Substitutions in a nanobody modelled against a TIGR01244 family phosphatase

The target is a TIGR01244 family phosphatase from Betaproteobacteria, or possibly one domain of it, with this sequence: MNFPHRWLTEKLAIAGQITPNELAEIEQAGIKSVICNRPDGEGGHQQPTAEELRAAAAALNIQFAYLPISPFGGTPAQAIQLGNLMESMPAPMLVFCASGGRSMGLIGLASQLGHKLPT

The site lies mostly on target loops, including the acidic stretch from Pro39 to Gly44 and the less polar stretch from Ser70 to Thr75. Arg102 and Leu109 are among its helical residues.

The starting binder is a 122-residue nanobody (VHH): QWQLVESGGGLVQAGGSLRLSCTASGFTFSLAIMGWYRQTAGNEREWVAFITRGGNTNYADSVKGRFTISRDNAKNTVYLQMNSLKPEDTAVYYCAATRSSDYGPFGYNGYWGQGTPVTVSS

Residues are numbered sequentially along each chain, not by an antibody scheme. All structures and outcomes here derive from computed models of the interface, and none is measured.

The first mutant, A96I, enlarges a residue in the binder's CDR3 loop. The contacts of Ala96 are unknown because the starting design cannot be placed reliably on the target. Predicted binding is essentially unchanged. The mutant's placement is also uncertain, and the starting sequence remains the working design.

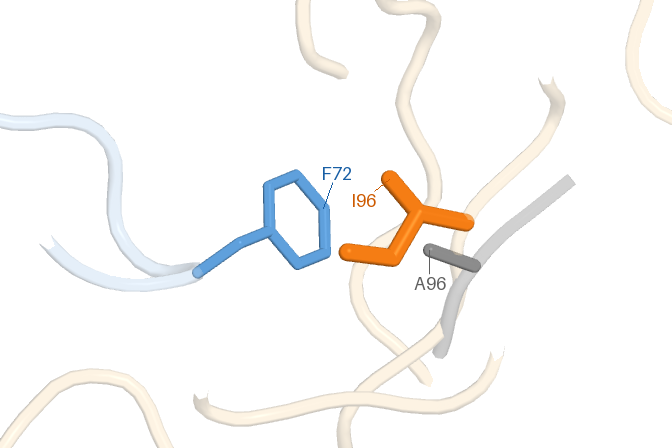
A96I is shown near target Phe72, with the old side chain gray, the new one orange and the target blue. Only one of the repeated predictions is pictured each time, with dashes for its possible hydrogen bonds; the description keeps to bonds found in a majority of the models.

M34I replaces a flexible CDR1 methionine, also without assignable contacts, with a branched side chain. It is predicted to impair binding. Neither model is reliable enough to explain why, and Met34 stays.

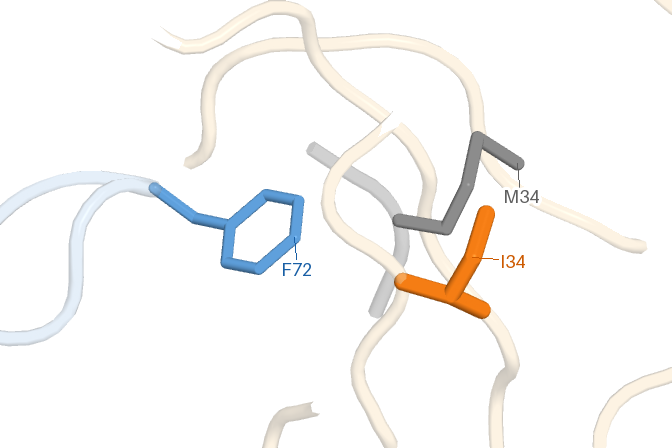
M34I is shown with target Phe72.

In CDR2, F50L exchanges an aromatic ring, whose partners are undefined, for a smaller aliphatic group. Predicted binding is impaired. With no dependable arrangement of the complex, the loss cannot be traced to a contact, and Phe50 is retained.

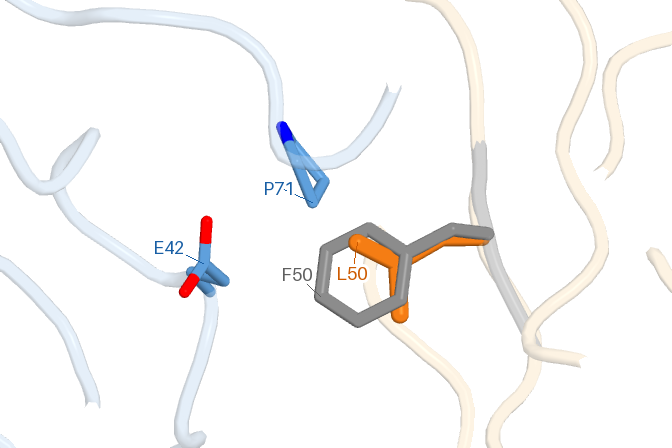
F50L is shown with target Glu42 and Pro71, the old binder overlaid on the new pose.

S101F puts a large aromatic group in place of a CDR3 serine with no established contacts. This substitution is predicted to impair binding and is dropped. The complex remains too uncertain to suggest a cause.

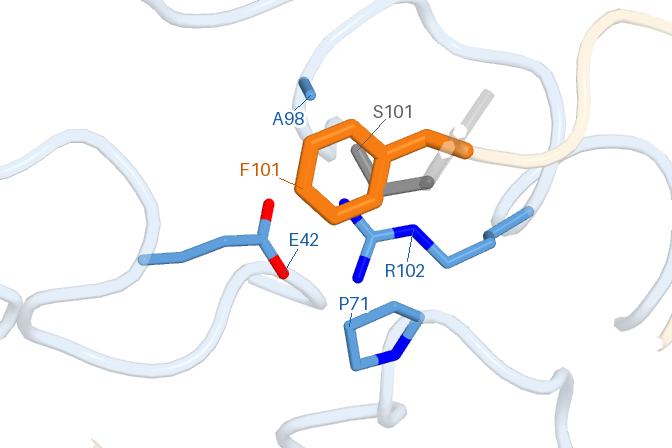
S101F is shown with target Glu42, Pro71, Ala98 and Arg102.

P105G removes the ring of CDR3 Pro105, whose position on the target is unresolved. It is predicted to improve binding and enters the working design. The nanobody now adopts a credible pose, in which its Gly105 only grazes the target's Gly105. The benefit may therefore come from the backbone, since glycine allows conformations closed to proline and has an amide hydrogen to donate.

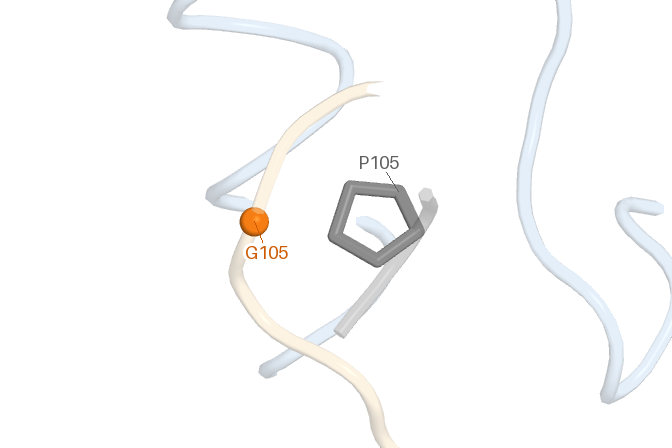
P105G is shown with the old binder overlaid on the new pose and no target residue close enough to draw.

S101P alters a binder serine that now rests against target Pro71 and forms a backbone hydrogen bond to target Arg102. Predicted binding improves, and the substitution is kept. Pro101 lacks that bond but contacts target Glu42 as well as Pro71. Elsewhere, binder Tyr37 gains a hydrogen bond to the target Gly73 backbone and binder Phe50 meets target Phe72, while binder Asn109 loses its bond to the Pro71 backbone. Proline may hold CDR3 in a suitable shape, something the bulkier phenylalanine tried in the starting sequence would not do.

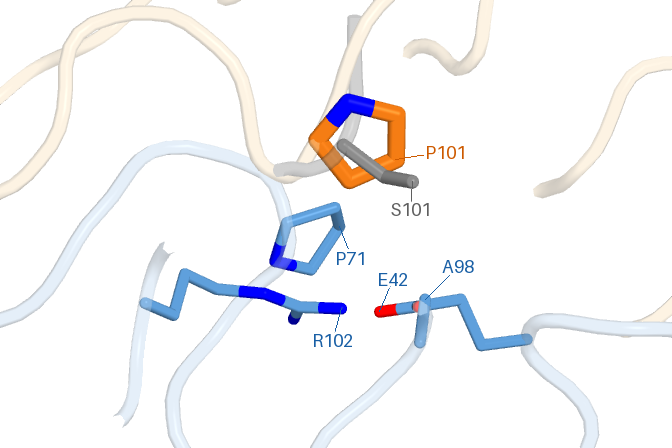
S101P is shown with target Glu42, Pro71, Ala98 and Arg102.

The next mutant combines N58Y in CDR2 with F106I in CDR3. Binder Asn58 hydrogen-bonds to the target Asp40 backbone, and Phe106 lies across target Gly74, Thr75, Pro76, Gly105, Leu106 and Leu109. The pair is predicted to impair binding and is discarded. Tyr58 keeps the Asp40 bond, adds one to target Tyr66 and contacts target Pro39 and Pro68, but Ile106 only skims target Gly73 and Gly74. Binder Tyr37 and Glu44 also lose their hydrogen bonds to the target. These losses may outweigh the gains around CDR2, although neither substitution can be blamed alone.

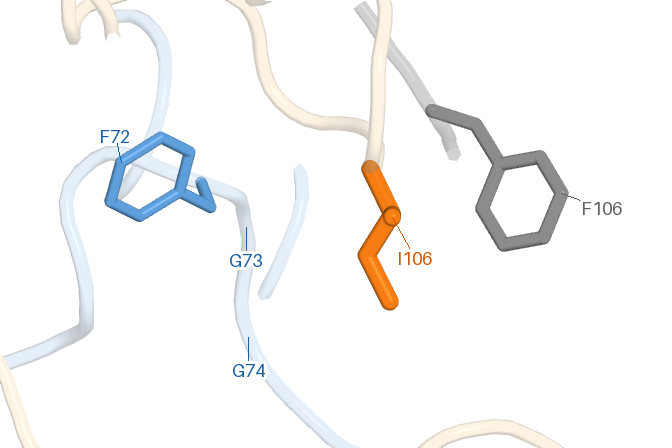
F106I is shown with target Phe72, Gly73 and Gly74, the old binder overlaid on the new pose.

A97L and Y108L place leucines at two CDR3 positions that each lightly touch target Phe72. Together they are predicted to impair binding severely, and neither is kept. The nanobody no longer has a reliable pose. Added bulk at 97 or loss of the ring at 108 could disturb the loop, but the effects cannot be separated.

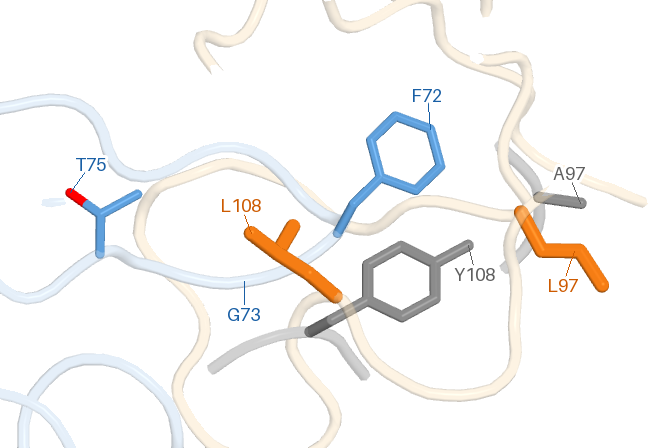
A97L and Y108L are shown with target Phe72, Gly73 and Thr75, the mutant overlaid on the earlier pose.

N58S shortens the CDR2 asparagine that bonds to the target Asp40 backbone. The change is predicted to improve binding and is carried forward. Ser58 preserves the bond, binder Trp47 now lies against target Pro39 and Pro68, and binder Phe50 trades target Phe72 for Ser70. Binder Tyr37 loses its bond to target Gly73, and binder Thr52 its contact with target Glu42. A small residue may leave room for Trp47 to reach the same prolines that Tyr58 contacted.

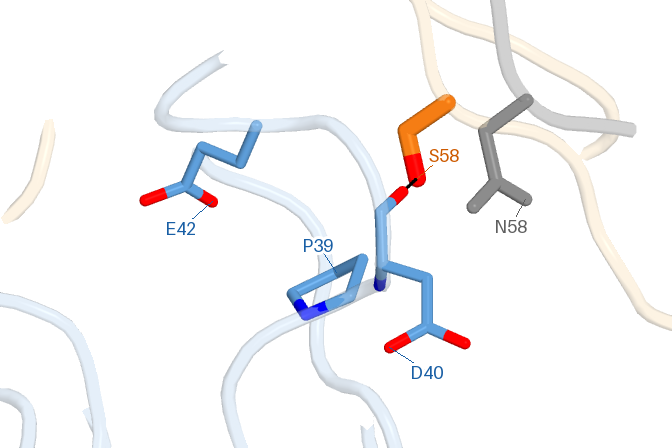
N58S is shown with target Pro39, Asp40 and Glu42.

F106L changes binder Phe106, whose packing in the working design is now limited to target Leu109. Predicted binding is about the same, so Phe106 stays. Leu106 contacts target Pro76 and Leu109, and binder Ile33 reaches target Phe72, but the salt bridge from binder Asp102 to target Arg102 disappears. The gains and the loss may cancel.

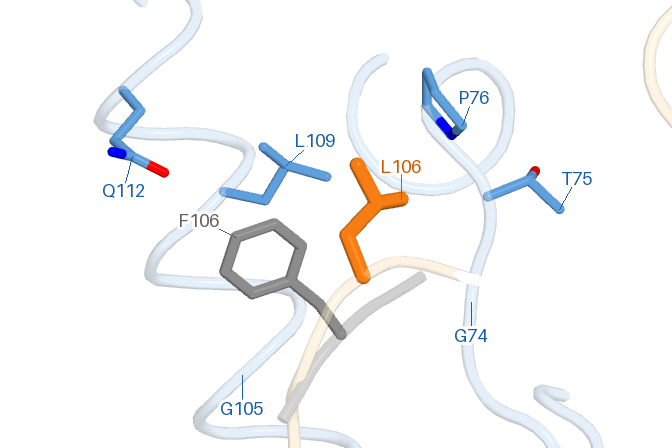
F106L is shown with target Gly74, Thr75, Pro76, Gly105, Leu109 and Gln112.

G35I adds a branched side chain to CDR1 Gly35, which makes marginal contact with target Phe72. Predicted binding is greatly impaired, and the glycine is retained. The mutant cannot be placed with confidence, possibly because isoleucine fills space needed by the Phe72 ring.

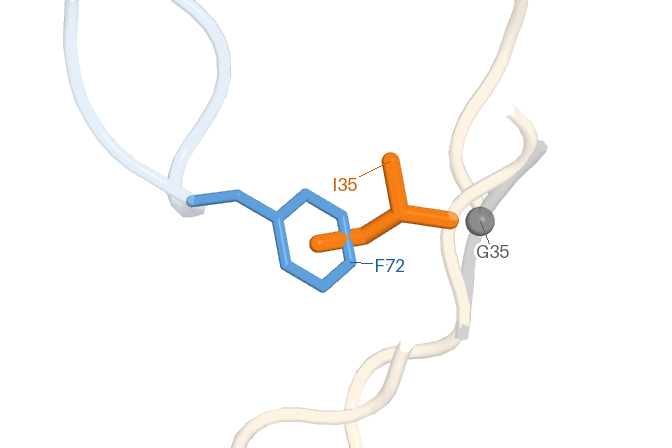
G35I is shown with target Phe72, the mutant overlaid on the earlier pose.

F106Y adds a hydroxyl to the binder ring resting on target Leu109. It has little effect on predicted binding and is not adopted. Tyr106 makes the same contact, and its hydroxyl apparently finds no partner.

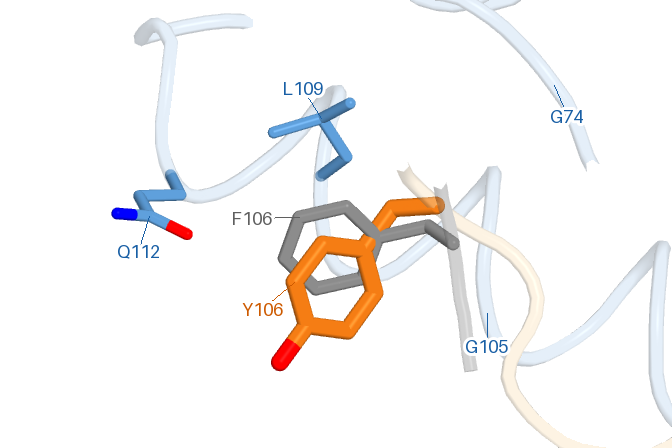
F106Y is shown with target Gly74, Gly105, Leu109 and Gln112.

F106T replaces that ring beside target Leu109 with a small polar side chain. Predicted binding holds steady, leaving the working design unchanged. Thr106 scarcely reaches Leu109, while binder Ile33 gains contact with target Phe72. The tolerance of leucine, tyrosine and threonine suggests that packing at 106 contributes little in this pose.

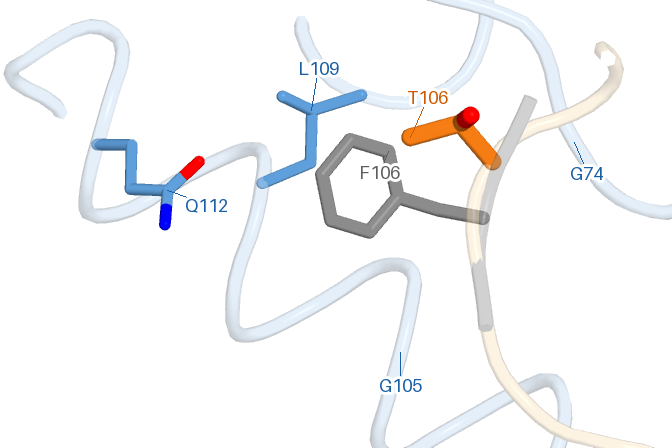
F106T is shown with target Gly74, Gly105, Leu109 and Gln112.

In CDR2, T57L changes a threonine that brushes target Asp40, Gly41 and Glu42. The substitution is predicted to be neutral and is not kept. Leu57 is just as peripheral, although binder Glu44 gains contact with target Pro76. A hydrophobic group probably has little to offer at the edge of this acidic loop.

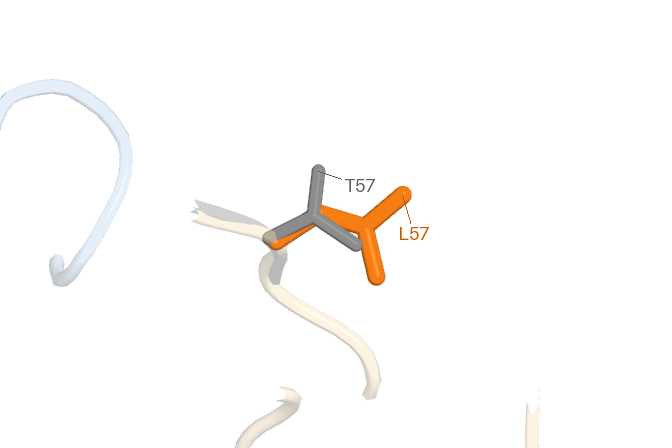
T57L is shown with no target residue close enough to draw.

Y103R and G107L are made together in CDR3. Tyr103 has no consistent target contact, while Gly107 forms a backbone-to-backbone hydrogen bond with target Gly74. The pair is predicted to improve binding, and both join the working design. Arg103 likewise finds no steady partner, whereas Leu107 keeps the bond and settles against target Phe72 and Thr75. This added packing is a plausible cause, but no mutant separates it from the effect of the arginine.

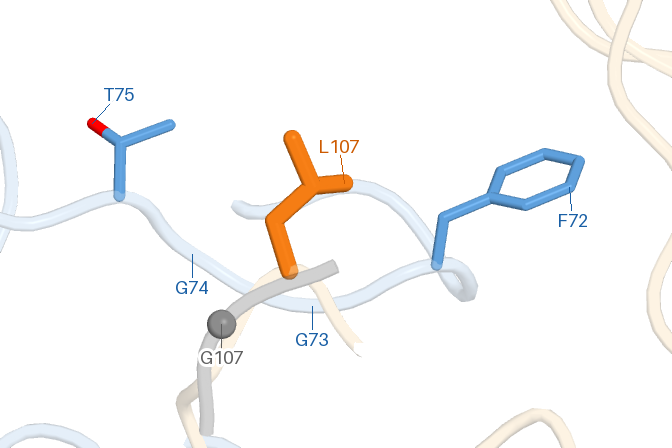
G107L is shown with target Phe72, Gly73, Gly74 and Thr75.

The best design overall carries N58S, S101P, Y103R, P105G and G107L. Its predicted binding is far better than that of the start, and its interface is modelled with moderate confidence. Its sequence is: QWQLVESGGGLVQAGGSLRLSCTASGFTFSLAIMGWYRQTAGNEREWVAFITRGGNTSYADSVKGRFTISRDNAKNTVYLQMNSLKPEDTAVYYCAATRSPDRGGFLYNGYWGQGTPVTVSS

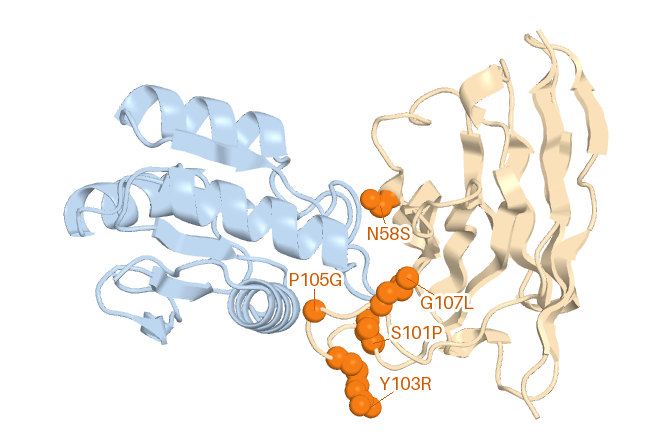
The final complex is shown with the target pale blue, the binder pale orange and the substituted side chains as orange spheres.

The predictions favor a largely nonpolar surround for target Pro71 and Phe72. Binder Ile33, Tyr37, Ala96, Thr98 and Leu107 contact the phenylalanine, while Ile33, Phe50 and Pro101 meet the proline. CDR3 appears best served by a rigid proline at 101 and a flexible glycine at 105, with the backbones of 105 and 107 bonding to target Gly74. At the acidic loop, the models favor a small hydrogen-bonding residue at 58 beside the aromatic Trp47 and Phe50. Polar links complete the interface, joining binder Tyr37 to target Ser70, Glu44 to target Thr75 and Ala77, Asn56 to target Glu42, and Asp102 to target Arg102.

Binder positions 57 and 106 tolerate the single substitutions tried without benefiting from them. The predictions argue most strongly against bulk at 35 and the A97L and Y108L pair. They also disfavor N58Y combined with F106I and, in the poorly placed starting design, M34I, F50L and S101F.